# Editing a nanobody against a Nitrospira single-stranded DNA-binding protein

The target was single-stranded DNA-binding protein from Nitrospira: MTYAHVELVGRVATTPVCAAVGARRVTNLRVAIDRPIQATRPGHTPPLFLSVCIWDHALDHQLPSLTKGQTVKVTGRLDTRTSAHTGLTYTHVVTDHIELMPPEVHRRAA

The starting nanobody, numbered sequentially along its chain: QVQLQESGGGLVQAGGSLRLSCAASGSIDSDDIVGWYRQAPGKQREFVAISYDGKTWYAGSVKGRFTISRDNAKNTVYLQMNSLEPEDTAVYYCNVLDAAPDYWGQGTQVTVSA

Structure prediction before any mutation:
């Protein structure tokens, strides 16, 4: 058996968009994830911008509405999706669990 | 949903300059992810420049020669291309990444002759 599980912590980088798919709803957003410090320098390597989808069953109804700038932890699986609007195929994370995290502190190196 | 239209491409000799424009039909916020990408014949589309959250990034092959900028009042993104080389020949696409999959226009052709 093969699989791809993902755990990530990143910032909500786009306004989440909720859409109906049949009897269910899906929320789509992008998460910005900084690259490792040794691989990133200003102006060289941008953040990783991952597509994340959250089906209604993966949302805790007590979770506050997600907005740009919030830090989230997402666990789920990698999959591909073809956009109905563009016809392009892209990789995204299908969420199993999402939670708000305190903002990551980057003020000083240890 | 923002619609995007690229312009400003053309034929230019090596060492020349071009300024590409990308007009958006809707508002572009300062914290939106905006970028320029290019695709040469037979190659994969590659990142050229990205602007996000007050920061900019460039592909190594264009750093120091190309500059991304934006005029949010005009809902327009620009790519200033200086010191052009034949290897810069490609169709250039602008993009605003949102929650949904990327939107790509027809692009604008840039051809750099020796």
């Amino acid at each position: 058996m093969t699989y791809a599980h993902v755990e990530l912590v990143g910032r909500v980088a786009t306004t989440p968009v909720c859409a109906a798919v049949g009897a269910r709803r899906v929320t789509n957003l992008r998460v910005a994830i900084d690259r490792p410090i040794q691989a990133t320098r200003p102006g060289h390597t941008p953040p990783l911008f991952l597509s994340v989808c959250i089906w209604d069953h993966a949302l805790d109804h007590q979770l506050p509405s997600l907005t740009k700038g919030q830090t989230v932890k997402v666990t789920g699986r990698l999959d591909t999706r073809t956009s109905a609007h563009t016809g392009l195929t892209y990789t995204h994370v299908v969420t199993d669990h999402i939670e708000l995290m305190p903002p990551e502190v980057h003020r000083r190196a240890a | 949903q923002v619609q995007l239209q690229e312009s400003g491409g053309g034929l230019v000799q090596a060492g020349g300059s071009l300024r590409l424009s990308c007009a958006a039909s809707g508002s572009i916020d300062s914290d939106d992810i905006v970028g320029w990408y290019r695709q040469a014949p037979g190659k994969q589309r590659e990142f050229v420049a990205i602007s996000y959250d007050g920061k900019t990034w460039y592909a190594g092959s264009v750093k120091g020669r190309f500059t991304i900028s934006r005029d949010n009042a005009k809902n327009t993104v620009y790519l200033q291309m200086n010191s052009l080389e034949p290897e810069d020949t490609a169709v250039y696409y602008c993009n605003v990444l949102d929650a949904a999959p990327d939107y790509w226009g027809q692009g604008t052709q840039v051809t750099v002759s020796a």

Every structure and binding effect here is a computer model's best guess, and none was measured.

## Design 1: D29N and Y52K

In the nanobody's CDR1, Asp29 only grazed target Lys68, while Tyr52 in CDR2 rested against target Ala13, Ala32 and Phe49. With both replaced, the design was predicted to bind far worse than the start, which remained the running best. The model could not place it reliably, leaving no new contacts to read. Putting a charged lysine on that nonpolar patch was a plausible cause, though D29N may have contributed.

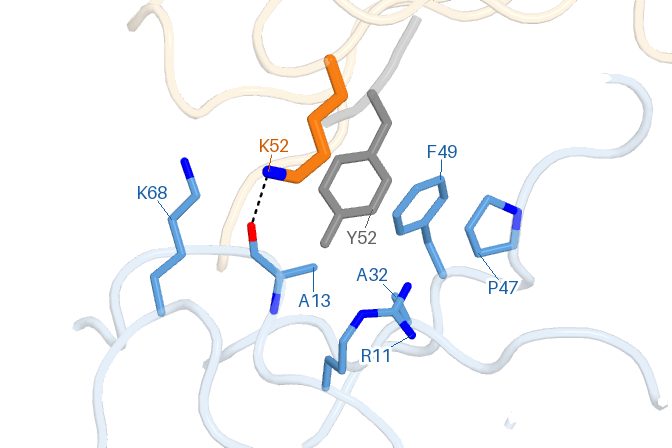
Y52K near target Arg11, Ala13, Ala32 and Phe49, with the old side chain gray, the new one orange and target residues blue. Throughout, dashed lines are the polar contacts of just the one model drawn; some don't hold up in repeat predictions, and the text doesn't count them.

## Design 2: Y58N and D102Y

Binder Tyr58 in CDR2 brushed target His44, and Asp102 in CDR3 formed a salt bridge with target Arg30. Predicted binding stayed about level, so neither edit was kept. Asn58 found no lasting partner, and Tyr102 leaned on target His85. The salt bridge may have been dispensable, or the new ring contact may have made up for it.

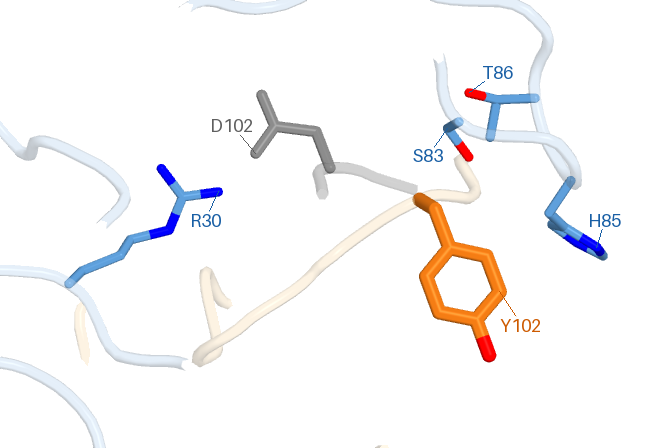
D102Y with target Arg30, Ser83, His85 and Thr86.

## Design 3: D98T and A99K

In CDR3, the backbone of Asp98 hydrogen-bonded to target Arg30, and Ala99 sat against target Val17 and Asn28. This pair was predicted to bind worse and was dropped. Thr98 only skimmed Thr14 and Arg30 on the target, while Lys99 kept just the Val17 contact. The binder's salt bridges from Asp32 to target Lys68 and Asp53 to target Arg11 also broke. A long, charged side chain may have fitted poorly beside Val17.

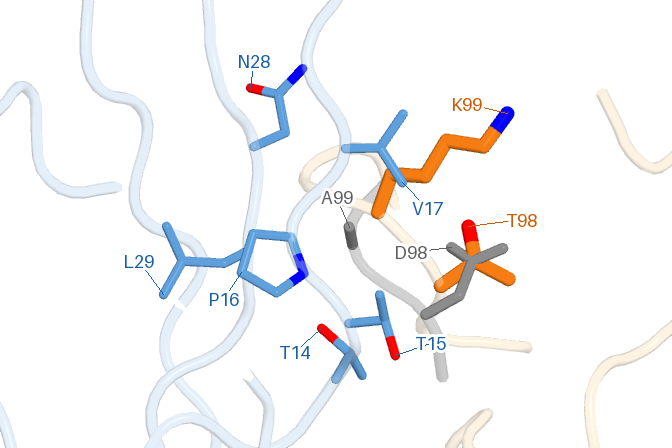
D98T and A99K with target Thr14, Val17 and Asn28.

## Design 4: A100T and Y103I

Ala100 in CDR3 made only slight contact with target Arg30, and Tyr103 lay against target Thr86. The design was predicted to bind about as well as the running best and was set aside. Thr100 grazed target Asn28 and Arg30, and Ile103 hardly reached Thr86, suggesting that the tyrosine's contact had been worth little.

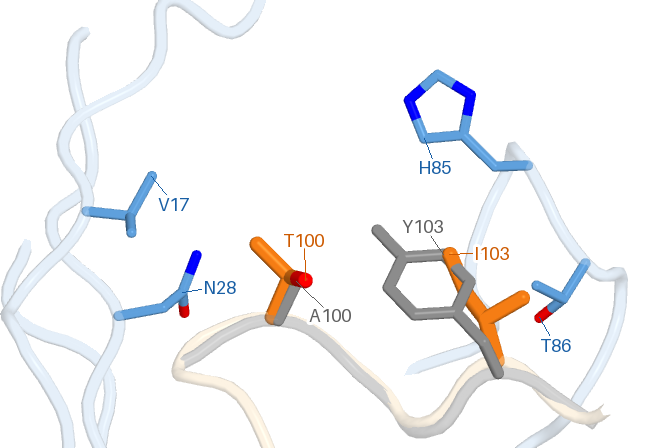
A100T and Y103I with target Val17, Asn28, His85 and Thr86.

## Design 5: A99V and P101I

Binder Ala99 touched target Val17 and Asn28, while Pro101, also in CDR3, rested on the target strand residues Ser83 and Tyr90. The prediction hardly moved, and the start stayed in place. Val99 preserved alanine's contacts, so there seemed to be room for a modest nonpolar group. Ile101 still met Tyr90 and gained a backbone hydrogen bond to target Arg30, which proline, lacking an amide hydrogen, cannot donate. Contacts lost by binder Asp32 and Trp57 may have offset this.

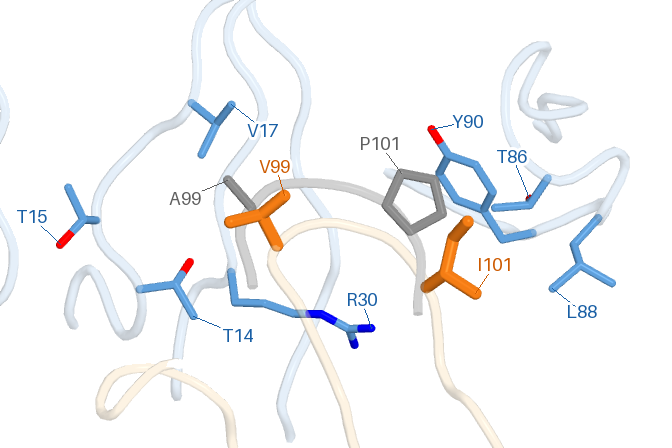
A99V and P101I with target Val17, Arg30 and Tyr90.

## Design 6: Y52F and Y103T

These edits removed the hydroxyl from binder Tyr52, over target Ala13, Ala32 and Phe49, and the ring from Tyr103, beside target Thr86. Binding was predicted to be much the same, and neither was adopted. Phe52 covered the same patch and also reached target Arg11, while Thr103 made no consistent contact. At position 52, the ring apparently mattered more than the hydroxyl.

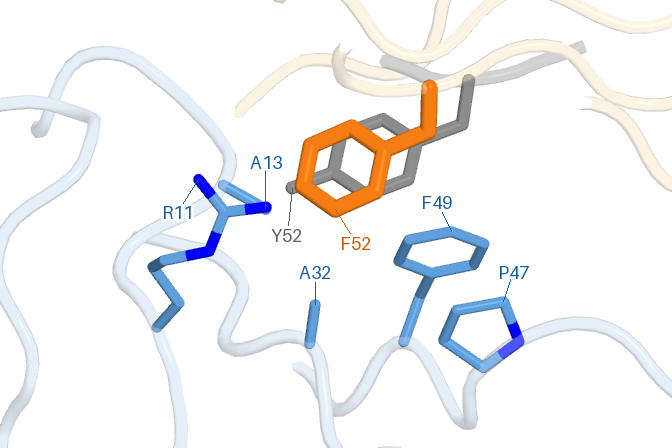
Y52F with target Arg11, Ala13, Ala32 and Phe49.

## Design 7: Y52I and D102Y

Isoleucine replaced the binder's Tyr52 on the Ala13, Ala32 and Phe49 patch, and tyrosine replaced Asp102, the partner of target Arg30. The result was predicted to bind worse and was discarded. The nanobody took a different pose, with Ile52 against target Thr14 and Phe49 and Tyr102 lacking a stable partner. Since D102Y had been tolerated in design 2, suspicion fell on Y52I: a branched side chain may not substitute for a flat ring here.

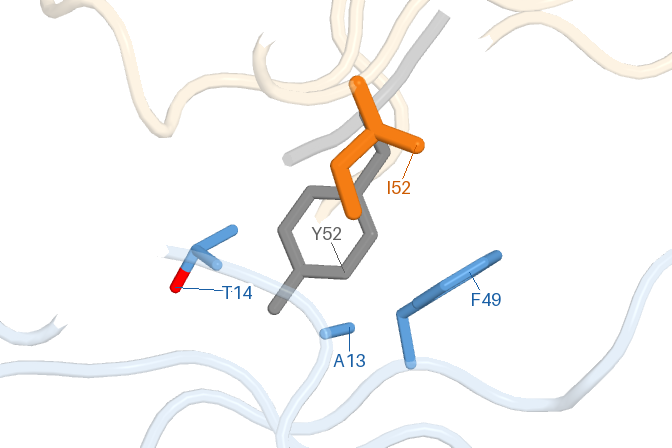
Y52I with target Ala13, Thr14 and Phe49, the old binder overlaid on the new pose.

## Design 8: L97W and P101W

In CDR3, Leu97 lay against target Arg30 and Phe49, and Pro101 against target Ser83 and Tyr90. Making both tryptophan left predicted binding about unchanged, so the running best stood. Trp97 kept leucine's partners. Trp101 spread across target Arg81, Thr82, Ser83 and Tyr90, and its backbone bonded to Arg30. The extra surface may have been cancelled by the loss of salt bridges from binder Asp32 and Asp53.

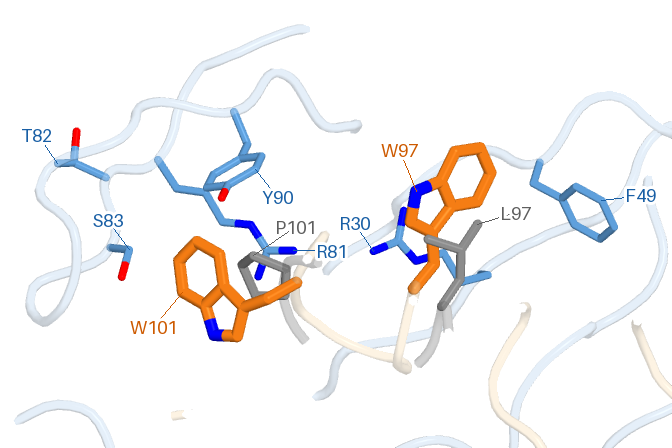
L97W and P101W with target Arg30, Phe49, Arg81, Ser83 and Tyr90.

## Design 9: W57Q and A100E

Trp57 in CDR2 lay along the target loop from His44 to Pro47 and hydrogen-bonded to the Thr45 backbone, while binder Ala100 grazed target Arg30. Predicted binding got worse, and the edits were dropped. Gln57 kept the hydrogen bond but lost the packing, and binder Tyr52 slipped off target Ala13 and Phe49. Glu100 gained a salt bridge to target Arg81 and a hydrogen bond to Ser83, apparently too little to repay those losses.

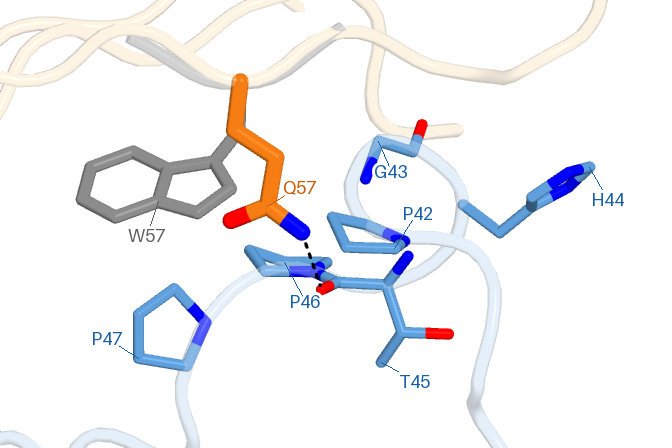
W57Q with target His44, Thr45, Pro46 and Pro47, the old binder overlaid on the new pose.

## Design 10: D53Y and W57Y

In CDR2, Asp53 formed a salt bridge with target Arg11, and Trp57 covered the target's His44 to Pro47 loop. With tyrosine at both, the nanobody was predicted to bind about equally well, and it was not kept. Tyr53 rested against Arg11. Tyr57 lost the hydrogen bond to Thr45 but retained the packing, the reverse of Gln57. Aromatic rings sit well on prolines, and that contact seemed the more valuable.

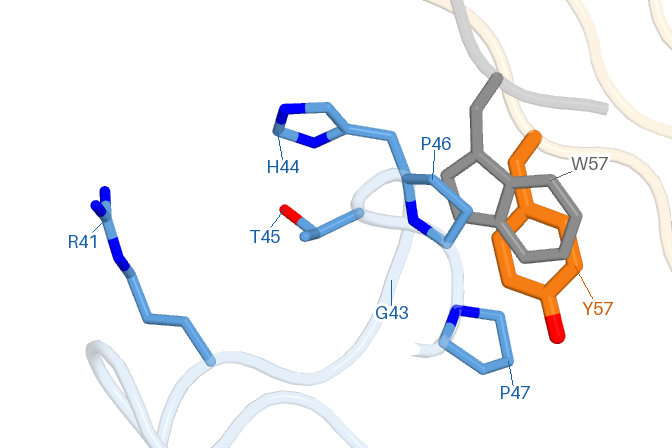
W57Y with target His44, Thr45, Pro46 and Pro47.

## Design 11: I50Q and Y103E

Ile50 in CDR2 touched target Pro46, and binder Tyr103 touched target Thr86. The design was predicted to bind worse than the running best and was rejected. Gln50 met target Phe49 instead of Pro46, Glu103 stayed by Thr86, and binder Asp53 lost its salt bridge. Position 103 had tolerated other edits, so a polar amide among nonpolar rings was the likelier problem, although the new charge could also have hurt.

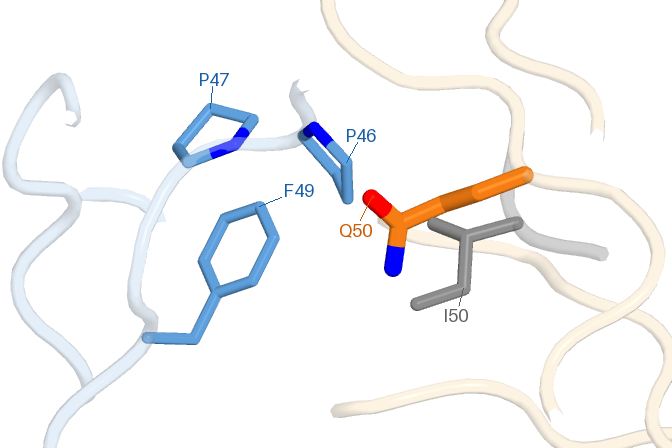
I50Q with target Pro46, Pro47 and Phe49.

## Design 12: D53Q and W57R

These edits took away binder Asp53, paired with target Arg11, and Trp57, which lay on the target's His44 to Pro47 loop. Worse binding was predicted, so the start remained the running best. No trustworthy pose emerged to explain why. Design 10 had given up the same salt bridge without penalty, which hinted at the loss of the aromatic ring at 57.

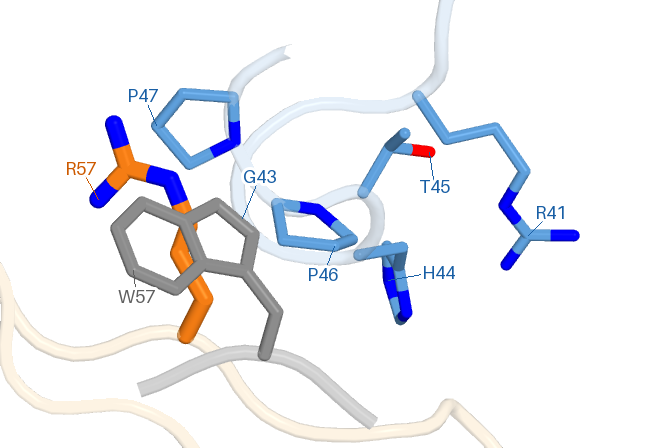
W57R with target Arg41, His44, Pro46 and Pro47.

## Design 13: P101E and Y103M

Binder Pro101 sat on target Ser83 and Tyr90, and Tyr103 on target Thr86. This design was predicted to bind better and became the running best, carrying both edits forward. Glu101 hydrogen-bonded to Ser83 and Tyr90, and through its backbone to target Arg30. The backbone of binder Ala100 also bonded to target Arg81, while Met103 had no regular partner. Ile101 and Trp101 had made the Arg30 bond without a gain, so the carboxylate's fit to the hydroxyls may have made the difference, though it was never tested alone.

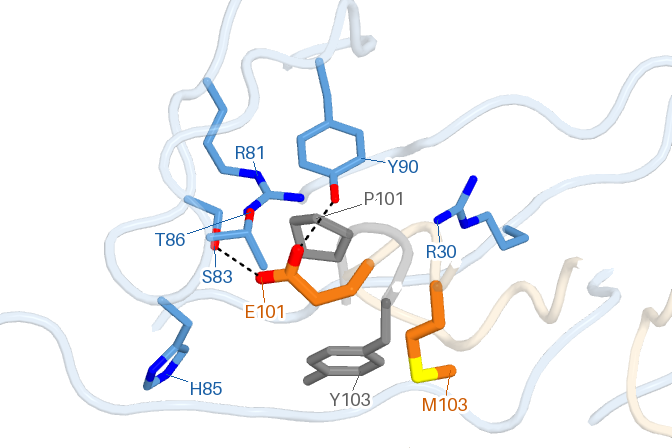
P101E and Y103M with target Arg30, Arg81, Ser83, Thr86 and Tyr90.

## Design 14: L97G and M103Y

Binder Leu97 contacted target Arg30 and Phe49, whereas Met103 held nothing consistently. Predicted binding matched the running best fairly closely, and neither edit was retained. Gly97 only brushed Arg30, and the restored Tyr103 found no firm contact. Binder Ile33 now touched Arg30 and Asp31 bonded to target Thr15, perhaps compensating for the missing leucine.

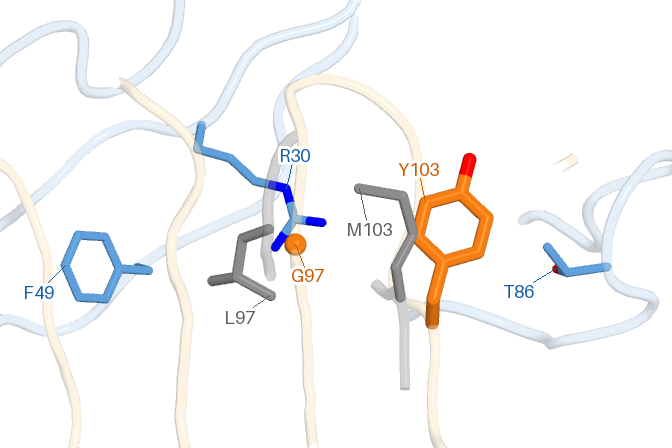
L97G and M103Y with target Arg30, Phe49 and Thr86.

## Design 15: Y52W and D98T

In the running best, Tyr52 covered target Ala13, Ala32 and Phe49 and hydrogen-bonded to Arg11, while the backbone of binder Asp98 bonded to target Arg30. The pair was predicted to bind better, and both edits entered the new running best. Trp52 covered the same patch and hydrogen-bonded to the Ala13 backbone. Thr98 kept the Arg30 bond, suggesting that D98T alone had not caused design 3's decline. Salt bridges formed from binder Glu101 to target Arg81 and binder Asp31 to target Lys68, though binder Lys55 came near the like-charged Arg11. Either edit could have produced the gain.

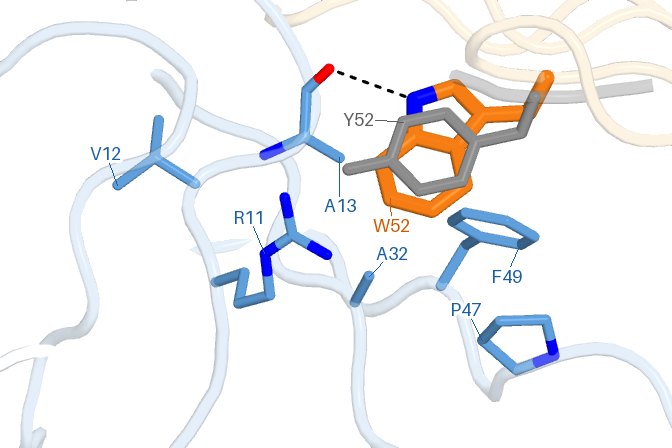
Y52W with target Arg11, Ala13, Ala32 and Phe49.

## Design 16: W52N and E101V

Binder Trp52 lay on the Ala13, Ala32 and Phe49 patch, and Glu101 engaged target Arg30, Arg81 and Ser83. Replacing them gave a design predicted to bind worse, which was dropped. Asn52 kept the Ala13 hydrogen bond but packed only against Phe49. Val101 kept the backbone bond to Arg30 and touched target His85, but lost Arg81 and Ser83. Those surviving hydrogen bonds were apparently not enough without the ring and the carboxylate.

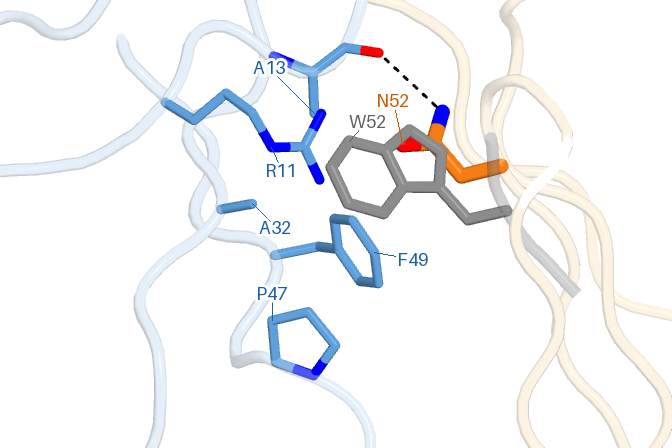
W52N with target Ala13, Ala32 and Phe49.

## Design 17: W52Y and M103Y

Tyrosine returned in place of binder Trp52, on the Ala13, Ala32 and Phe49 patch, and of Met103, which had no stable contact. The prediction showed no clear change, so the running best kept Trp52 and Met103. Tyr52 bonded to the Ala13 backbone and touched Ala13 and Phe49, while Tyr103 stayed unengaged. This suggested that Thr98 and Glu101, both still present, accounted for much of the progress.

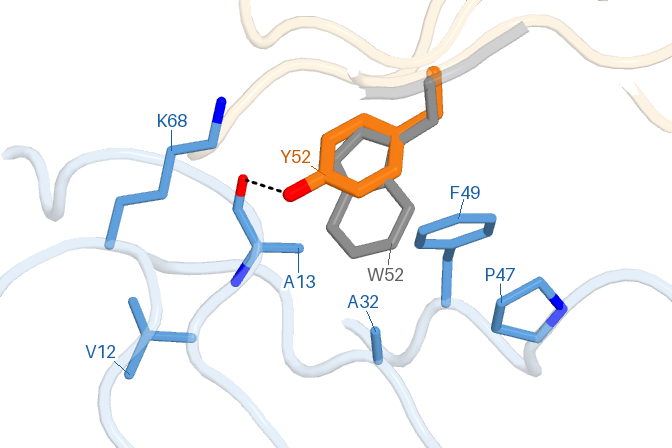
W52Y with target Ala13, Ala32 and Phe49.

## Design 18: D53W and D102Q

Binder Asp53 now paired with target Lys68, and Asp102 paired with target Arg30 while touching Tyr90. Without these acids the design was predicted to bind worse, and it was discarded. Trp53 rested against Lys68, and Gln102 only skimmed target Arg30, Thr86 and Tyr90. Each aspartate had earlier been replaced without penalty, so the cost may have come from losing both, or from their roles in the updated interface.

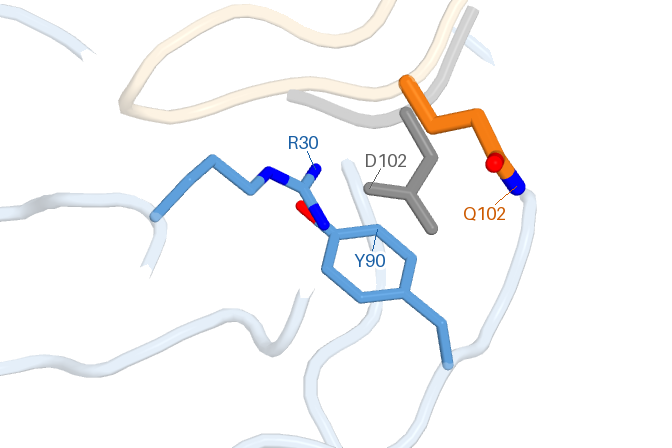
D102Q with target Arg30 and Tyr90.

## Design 19: A99G and A100N

Binder Ala99 touched target Val17 and made a backbone-to-backbone hydrogen bond with Leu29. Binder Ala100 touched target Asn28, with backbone bonds to Arg81 and Tyr90. The edits were predicted to make binding worse and were not kept. Gly99 held the Leu29 bond but lost Val17. Asn100 reached Val17 and Asn28 but lost the Tyr90 bond, and binder Leu97 left target Phe49. Glycine's flexibility or asparagine's bulk may have unsettled CDR3.

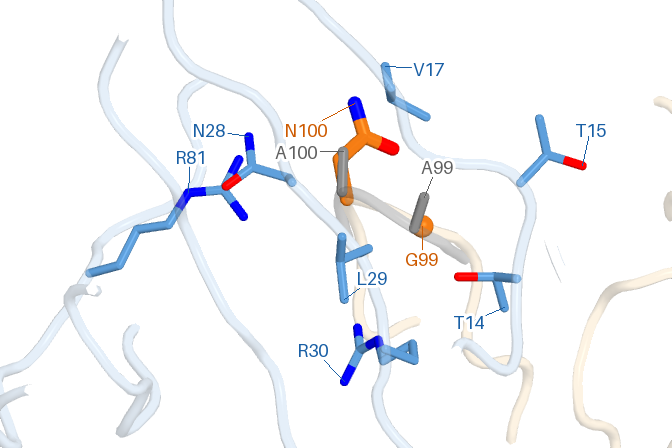
A99G and A100N with target Val17, Asn28, Leu29 and Arg81.

## The final design

The overall best was design 15, carrying Y52W, D98T, P101E and Y103M. It was predicted to bind far better than the start, with a confidently modelled interface.

Its sequence: QVQLQESGGGLVQAGGSLRLSCAASGSIDSDDIVGWYRQAPGKQREFVAISWDGKTWYAGSVKGRFTISRDNAKNTVYLQMNSLEPEDTAVYYCNVLTAAEDMWGQGTQVTVSA

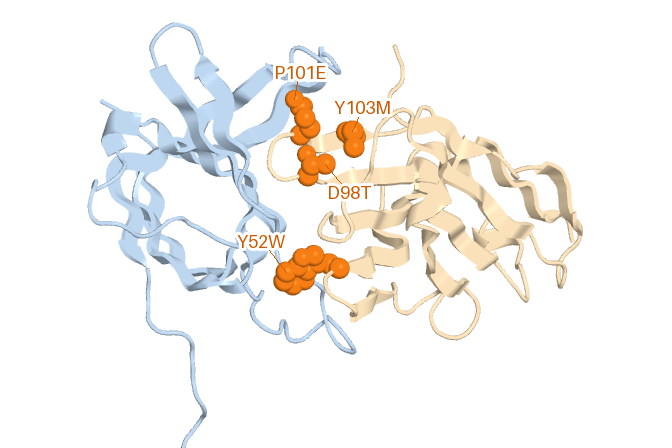
The final complex, with the target pale blue, the binder pale orange and side chains changed from the start as orange spheres.

## What the predictions favored

The predictions favored aromatic rings at two CDR2 positions: Trp, Tyr or Phe at 52, over target Ala13, Ala32 and Phe49, and Trp or Tyr at 57, against target Pro46 and Pro47. Every design without a ring at one of these was predicted to bind worse, though each carried another edit. Nonpolar Ile50 also seemed worth keeping beside Pro46.

In CDR3, they favored backbone hydrogen bonds from positions 98 to 101 to target Leu29, Arg30, Arg81 and Tyr90. The best combination had Thr98, small residues at 99 and 100, and Glu101 reaching target Arg81 and Ser83. Binder Asp31 and Asp53 met target Lys68 and Asp102 met Arg30, while positions 97 and 103 were fairly forgiving.

The edits to avoid appeared to be those that removed the CDR2 rings, put a polar residue at 50, placed lysine or glycine at 99, or removed Asp53 and Asp102 together.